Side-chain edits in a minibinder against a Pseudoalteromonas STAS/SEC14 domain-containing protein

A phenylalanine at the start of a helix, just beyond a tyrosine-bearing loop, is the most distinctive residue of the site studied here on a STAS/SEC14 domain-containing protein from Pseudoalteromonas. All structures and effects on binding come from computation, not from experiment.

Target sequence: MANSVVASLSYCAEENIVCATMRGKAQSIDVLNNANAIIEFANSYNAKAVLIDVREFEHAYAKDEFIDVCNKLAPLLGQLSIARVVSYQGFMHELVTQKVRELGVRVKNFDCQEQARNWLRPLSC

Starting binder: MSEEEKELAEMIEKAAMKFVENGDVNEEFRKIMEKAKRLGISPLAAMEAFGRVFLKKLRKAEQ

Co-folded model of the target and the binder:
């Protein structure tokens, strides 16, 4: 299997949230491989909520590759709710998030992990 | 809008033009985020503004 830049992957049973950390600099194929790994892990726990810490993770590609990646990524992620924790590093993160959100994915970036977790939890009724 | 915020917006616009022309904008990204940080703009706020500009131009280019 191709190298993954997913540095850690764990499941929080209390919240039913999959937590992932990505580090390093990835090419477009690495982003797709990471998504598949996260999806397989989440499915093994029947989890629909994913928290991804991308504060030390970078990816950059030109426009045509960006469009291709997002079009491939969105159908893979369509059943999940995804919260990402960002920093000044990894400028491309919001561009990806906005594009895949246009394609129907429930995804949002946050400055802190606590806000991200709150967004992932179902609202009480 | 301050003159510094107008300058940041111009930097974002120029980077977006280069991006839709399939150019490498990594250096432009770095400079934009450095200026946002100096202005006290949070990373989330800066990249949300940047994303809106880039995607608007991208949608136009895709037509």
């Amino acid at each position: 299997m191709a190298n993954s830049v997913v540095a850690s992957l764990s499941y929080c049973a209390e919240e039913n949230i999959v937590c992932a950390t990505m580090r390093g600099k990835a090419q477009s194929i690495d982003v797709l491989n990471n998504a598949n790994a996260i999806i397989e892990f989440a499915n093994s726990y029947n989890a629909k909520a994913v928290l991804i810490d991308v504060r030390e993770f970078e990816h950059a590609y030109a426009k045509d590759e960006f469009i291709d990646v997002c079009n491939k990524l969105a159908p893979l992620l369509g059943q999940l709710s995804i919260a990402r924790v960002v920093s000044y590093q990894g400028f491309m993160h919001e561009l990806v998030t906005q594009k895949v959100r246009e394609l129907g994915v429930r995804v949002k970036n946050f400055d802190c992990q606590e806000q991200a977790r709150n967004w992932l939890r179902p609202l009480s009724c | 809008m301050s003159e510094e915020e107008k300058e940041l917006a111009e930097m974002i616009e120029k980077a977006a033009m280069k991006f839709v022309e399939n150019g490498d904008v990594n250096e432009e990204f770095r400079k934009i985020m450095e200026k946002a940080k100096r202005l006290g703009i949070s990373p989330l706020a800066a990249m949300e503004a940047f994303g809106r500009v880039f995607l608007k131009k991208l949608r136009k280019a895709e037509q």

The binder has 63 residues in three helices. Helix 1 meets target Lys63, helix 2 covers target Tyr88 and Phe91, and helix 3 runs along target Phe66, Leu95 and Gln98. Each mutant is compared with the template, the best design so far, which is kept unless a replacement is stated.

The mutant p.Asn26Pro/p.Arg52Ser leaves predicted affinity about the same. In helix 2, proline gives up a marginal contact with target Ala60, while in helix 3, Ser52 forms a backbone hydrogen bond to target Gln98, which arginine only grazed. The pose shifts and binder Asn22 loses its hydrogen bonds to the target, so gains and losses may cancel.

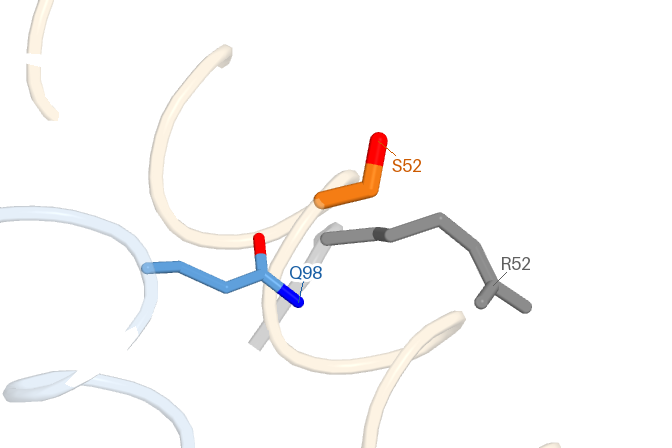
The p.Arg52Ser edit beside target Gln98, with the old side chain gray, the new one orange and the target blue. The close-ups each come from a single predicted structure, whose polar contacts are dashed; the description keeps to bonds found in a majority of the models.

With p.Phe19Glu/p.Leu44His, predicted affinity decreases. In helix 1, Phe19 packs against target Ala62, Lys63, Phe66 and Leu95; glutamate forms a salt bridge with Lys63 but loses Ala62 and Phe66. In helix 3, His44 trades target Asn109 and Asp111 for Phe110 and a hydrogen bond to Tyr88. The pose shifts, and the new polar contacts may not repay the lost nonpolar packing.

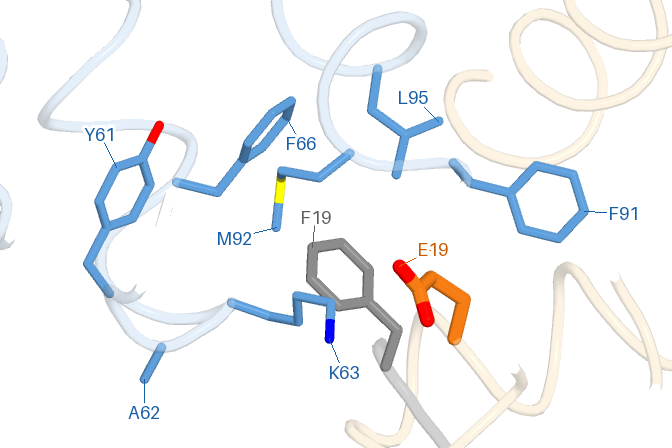
The p.Phe19Glu edit near target Lys63, Phe66 and Leu95.

The mutant p.Phe19Asp/p.Ser42Ile is also predicted to weaken binding. Aspartate replaces the ring's packing with a salt bridge to target Lys63, loop residue 42 loses its faint contacts with target Tyr88 and Asp111, and the pose shifts. Position 19 may prefer a nonpolar group to an acid, although neither acid is tested alone.

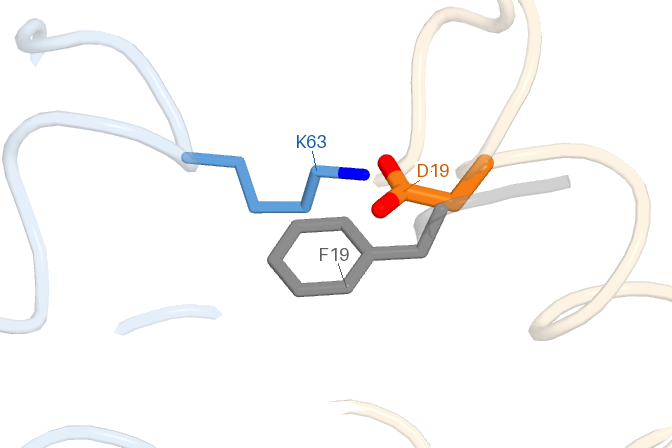
The p.Phe19Asp edit at target Lys63, with the old binder laid onto the new pose.

For p.Phe19Leu, predicted affinity is essentially unchanged. Leucine leaves the ring's former partners and settles against target Phe91, as does binder Val25, while binder Asn22 loses its hydrogen bonds. One set of contacts appears to substitute for another.

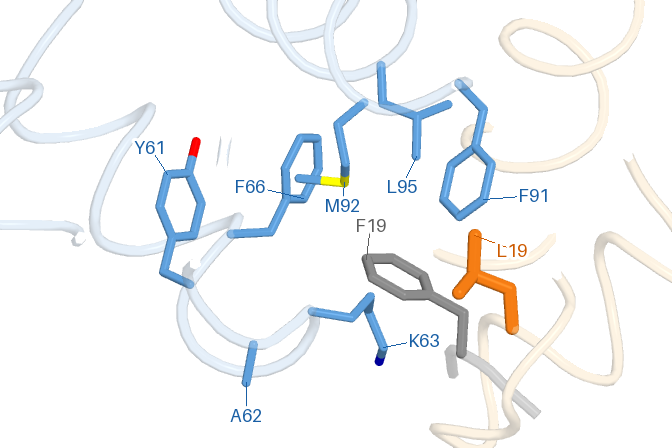
The p.Phe19Leu edit among target Lys63, Phe66, Phe91 and Leu95.

The mutant p.Asn26Asp/p.Leu55Phe is expected to be a stronger binder and becomes the template. In helix 3, Phe55 meets the same target residues as leucine (Phe66, Leu95, Gln98 and Lys99), and its broader ring plausibly fills the space between them better. Residue 26 swaps a glancing contact with target Ala60 for one with Phe91. The pose shifts, bringing binder Phe19 and Val25 onto that ring, and the gain cannot be assigned to either edit alone.

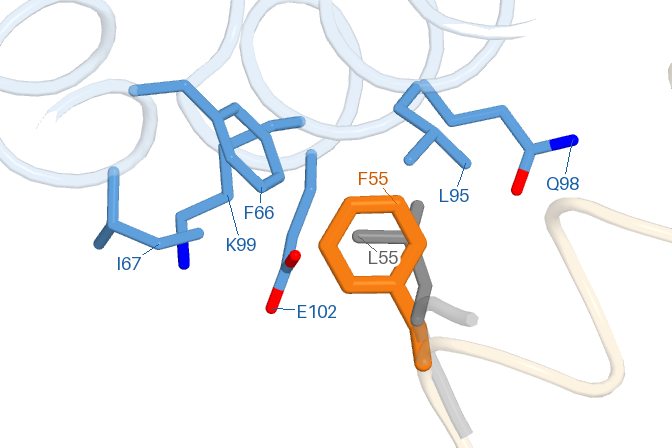
The p.Leu55Phe edit among target Phe66, Leu95, Gln98 and Lys99.

The loop edit p.Ile41Val makes little difference to predicted affinity. Neither side chain touches the target consistently in this pose, so removing one carbon probably costs nothing at the interface.

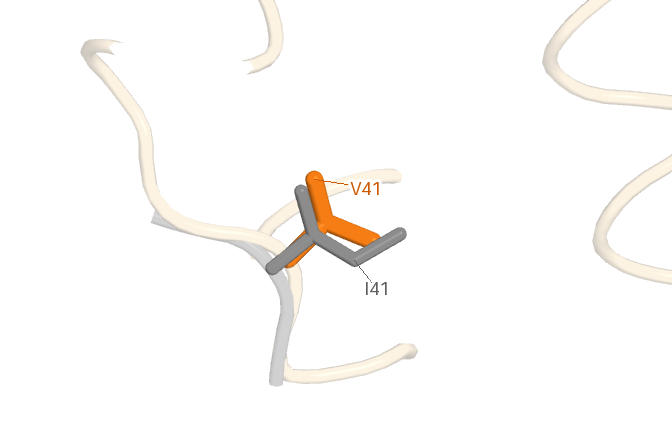
The p.Ile41Val edit, with no target residue close enough to draw.

For p.Leu44Tyr/p.Phe55Tyr, predicted affinity decreases sharply. Tyr44 loses target Phe110 and hydrogen-bonds to the backbone of target Val86. Tyr55 keeps the phenylalanine's partners and adds a hydrogen bond to the backbone of target Leu95. These gains do not explain the loss; burying a hydroxyl, which must shed its water, or crowding at either position may be responsible.

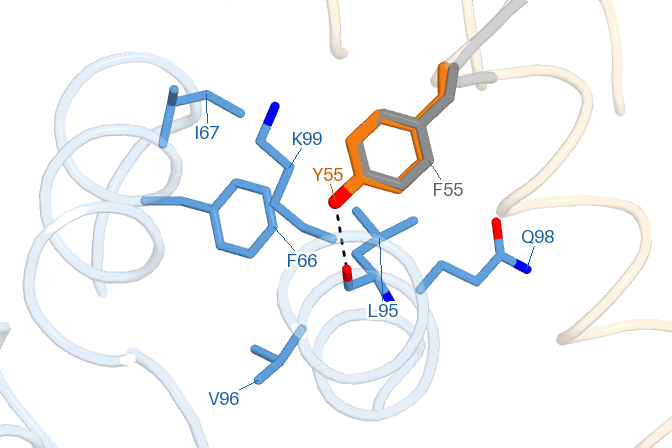
The p.Phe55Tyr edit among target Phe66, Leu95, Gln98 and Lys99.

On the current template, p.Phe19Leu is predicted to strengthen binding and is carried forward. Phe19 here lies against target Lys63, Phe91, Met92 and Leu95, and leucine keeps only Lys63 and Phe91. Reduced contact does not explain a gain, but the smaller nonpolar side chain may fit the shifted pose more easily. The same edit was neutral earlier, so its value depends on the surrounding design.

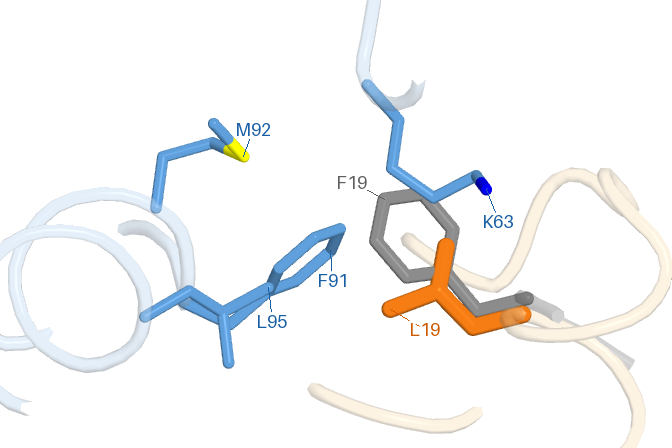
The p.Phe19Leu edit beside target Lys63, Phe91, Met92 and Leu95.

With p.Asp26Tyr, predicted affinity stays roughly level. Tyrosine packs against target Phe91, which aspartate only brushed. Binder Leu19, Val25 and Phe29 already lie near that ring, so further cover may add little.

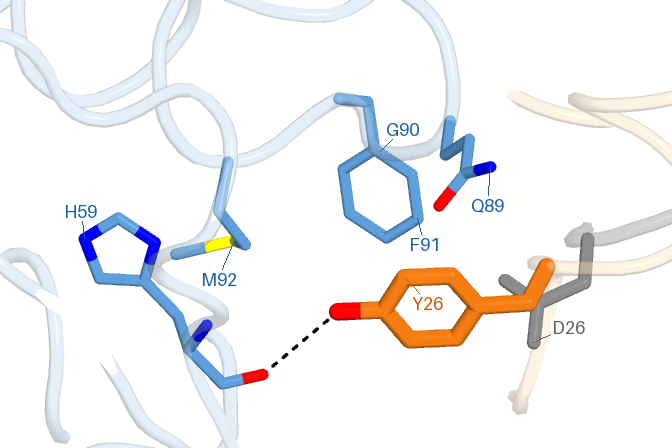
The p.Asp26Tyr edit near target Gly90 and Phe91.

The helix 3 edit p.Phe54Ile is predicted to weaken binding greatly. Phenylalanine spans target Lys63, Phe66 and Leu95, whereas isoleucine reaches only Leu95. Binder Leu58 picks up Lys63, but apparently cannot replace the ring's contribution to this largely nonpolar patch.

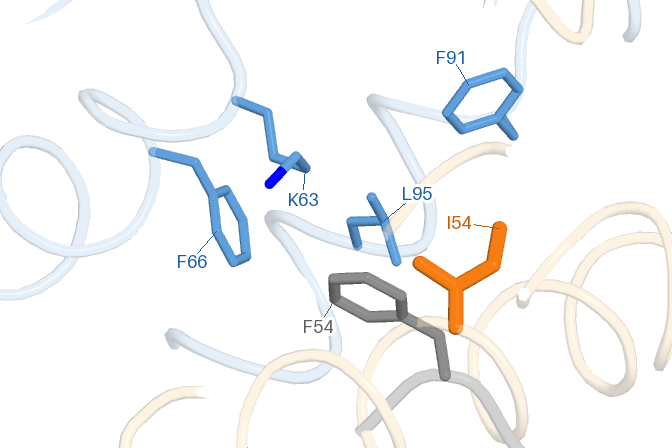
The p.Phe54Ile edit among target Lys63, Phe66 and Leu95.

Predicted affinity increases with p.Pro43Gln, and this mutant becomes the template. Both residues pack against target Tyr88 from the start of helix 3, so the contacts offer no clear explanation. A flexible, uncharged side chain may lie more comfortably along the tyrosine ring.

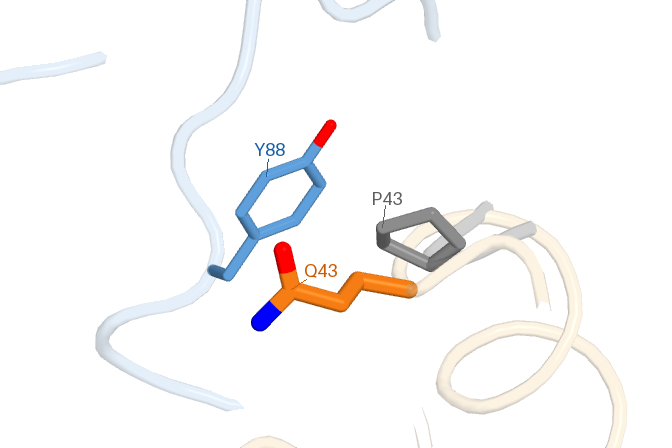
The p.Pro43Gln edit beside target Tyr88.

The mutant p.Asn22Thr/p.Phe29Tyr is expected to be a weaker binder. Loop residue 22 loses its slight contact with target Lys63. In helix 2, Tyr29 retains packing on target Gly90 and Phe91 and adds a hydrogen bond to the Tyr88 backbone. The salt bridge from binder Arg59 to target Glu102 disappears, which may outweigh that gain.

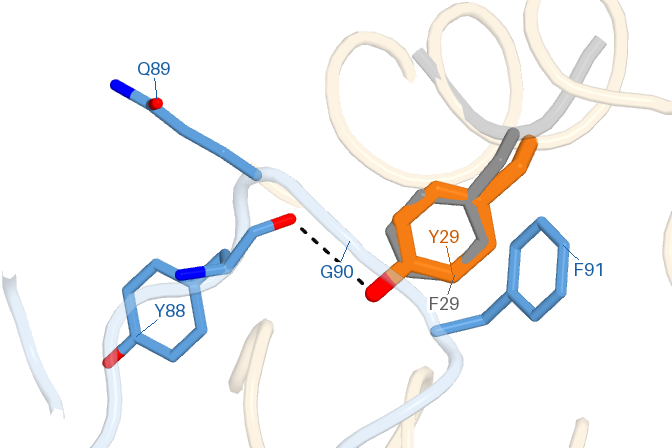
The p.Phe29Tyr edit against target Tyr88, Gly90 and Phe91.

Predicted affinity likewise decreases with p.Phe29Trp/p.Leu58Trp. Trp29 keeps target Gly90 and Phe91 and hydrogen-bonds to the Tyr88 backbone. Late in helix 3, Trp58 packs on target Ile67, which leucine scarcely reached. The contacts leave the decrease unexplained, though either large ring could be awkward to accommodate.

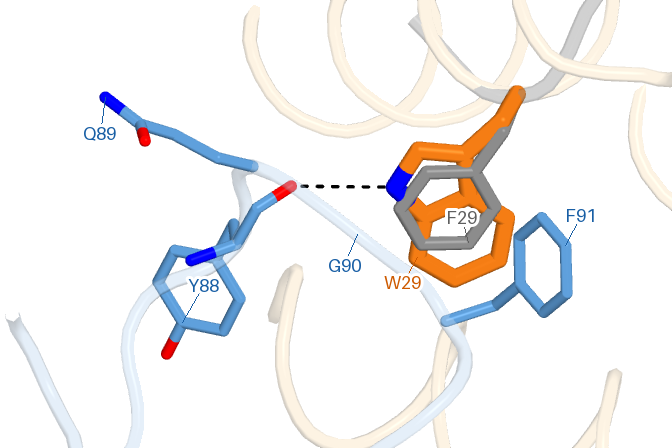
The p.Phe29Trp edit against target Tyr88, Gly90 and Phe91.

The edit p.Gln43Lys is predicted to weaken binding. Lysine still packs on target Tyr88, and binder Phe29 and Phe50 gain contacts. However, binder Leu19 leaves target Phe91, binder Met33 leaves Tyr88, and the Arg59 salt bridge is lost. Since lysine is also long and flexible, its charge may be what unsettles the interface.

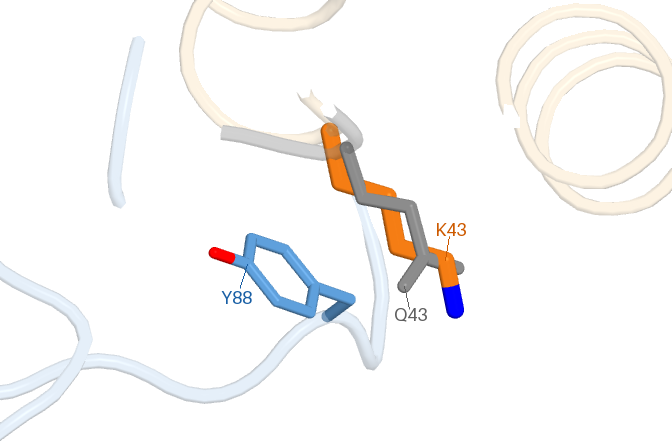
The p.Gln43Lys edit beside target Tyr88.

With p.Val20Ala/p.Leu44Ile, predicted affinity decreases. In helix 1, position 20 loses its backbone hydrogen bond to target Lys63, while Ile44 adds target Tyr88 and Asn109 to the existing Phe110 contact. Valine may help hold its backbone in place, or the beta-branched isoleucine may suit helix 3 poorly.

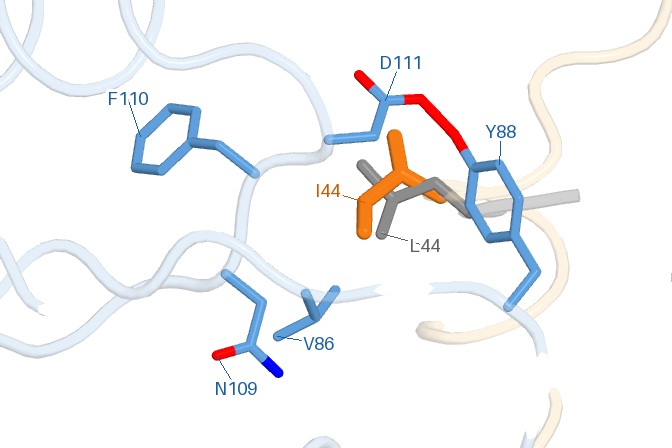
The p.Leu44Ile edit near target Tyr88, Asn109 and Phe110.

The mutant p.Asp26Tyr/p.Phe54Trp is expected to bind more weakly. Tyr26 packs on target Gly90 and Phe91, and Trp54 keeps the phenylalanine's partners, target Lys63, Phe66 and Leu95. Because p.Asp26Tyr alone was neutral on an earlier template, the tryptophan is the likelier cause, perhaps through excess bulk.

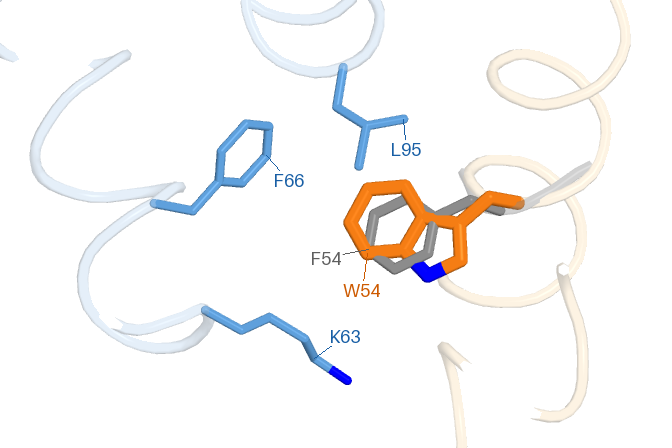
The p.Phe54Trp edit among target Lys63, Phe66 and Leu95.

The mutant p.Phe29Ser/p.Leu44Phe is predicted to weaken binding severely. Ser29 hydrogen-bonds to the backbone of target Gln89 and still touches Phe91, but loses Gly90. Phe44 adds target Tyr88 and Asn109 to Phe110. Binder Leu19 leaves Phe91 and the Arg59 salt bridge breaks. Removing the ring at 29 plausibly undermines the nonpolar cluster around Phe91, though the edit at 44 may contribute.

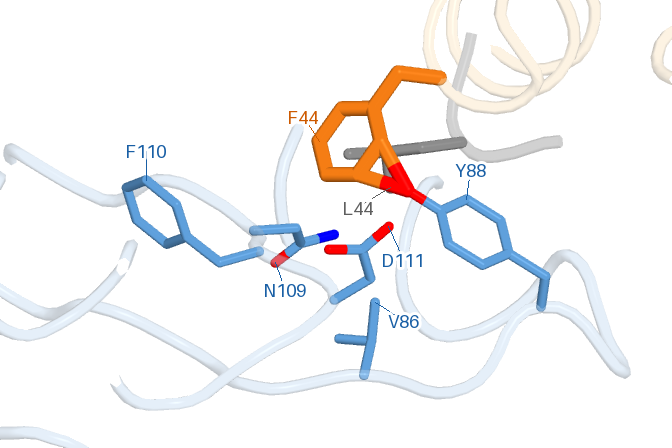
The p.Leu44Phe edit near target Tyr88, Asn109 and Phe110.

The best design overall is p.Phe19Leu/p.Asn26Asp/p.Pro43Gln/p.Leu55Phe. It is expected to be a far stronger binder than the starting design, and its interface is modelled with confidence.

Final binder: MSEEEKELAEMIEKAAMKLVENGDVDEEFRKIMEKAKRLGISQLAAMEAFGRVFFKKLRKAEQ

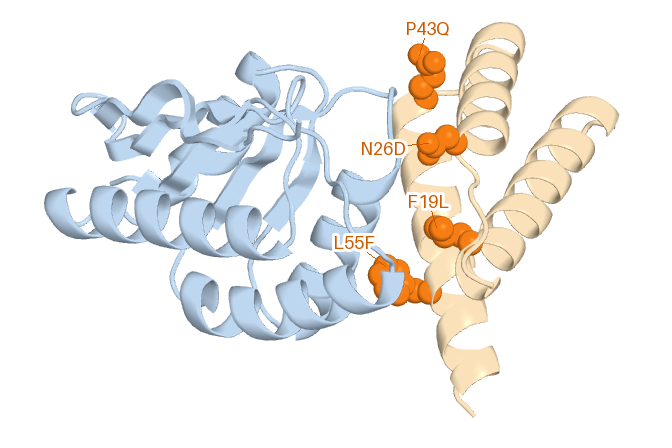
The final complex, with the target pale blue, the binder pale orange and the side chains that differ from the start as orange spheres.

For this target, the predictions favor well-fitted nonpolar packing in two areas. The target patch around Phe66 and Leu95 is best served by phenylalanine at binder positions 54 and 55. The evidence is most direct at 54, where isoleucine appears too small and tryptophan probably too large. Target Phe91 is best enclosed by binder Leu19, Val25, Phe29 and Phe50, with no evident benefit from another ring at 26.

At the edges, the predictions favor uncharged glutamine over proline or lysine at binder position 43, which joins Met33 against target Tyr88. They also support keeping binder Leu44 against target Phe110, Val20 with its backbone hydrogen bond to target Lys63, and Arg59 paired with target Glu102. Acids at 19, tyrosine at 55 and the replacements tried at 29 and 44 are best avoided, although each is seen only alongside another edit. Extra hydrogen bonds or salt bridges repeatedly accompany lower predicted affinity here, so they are a poor reason to disturb the nonpolar packing.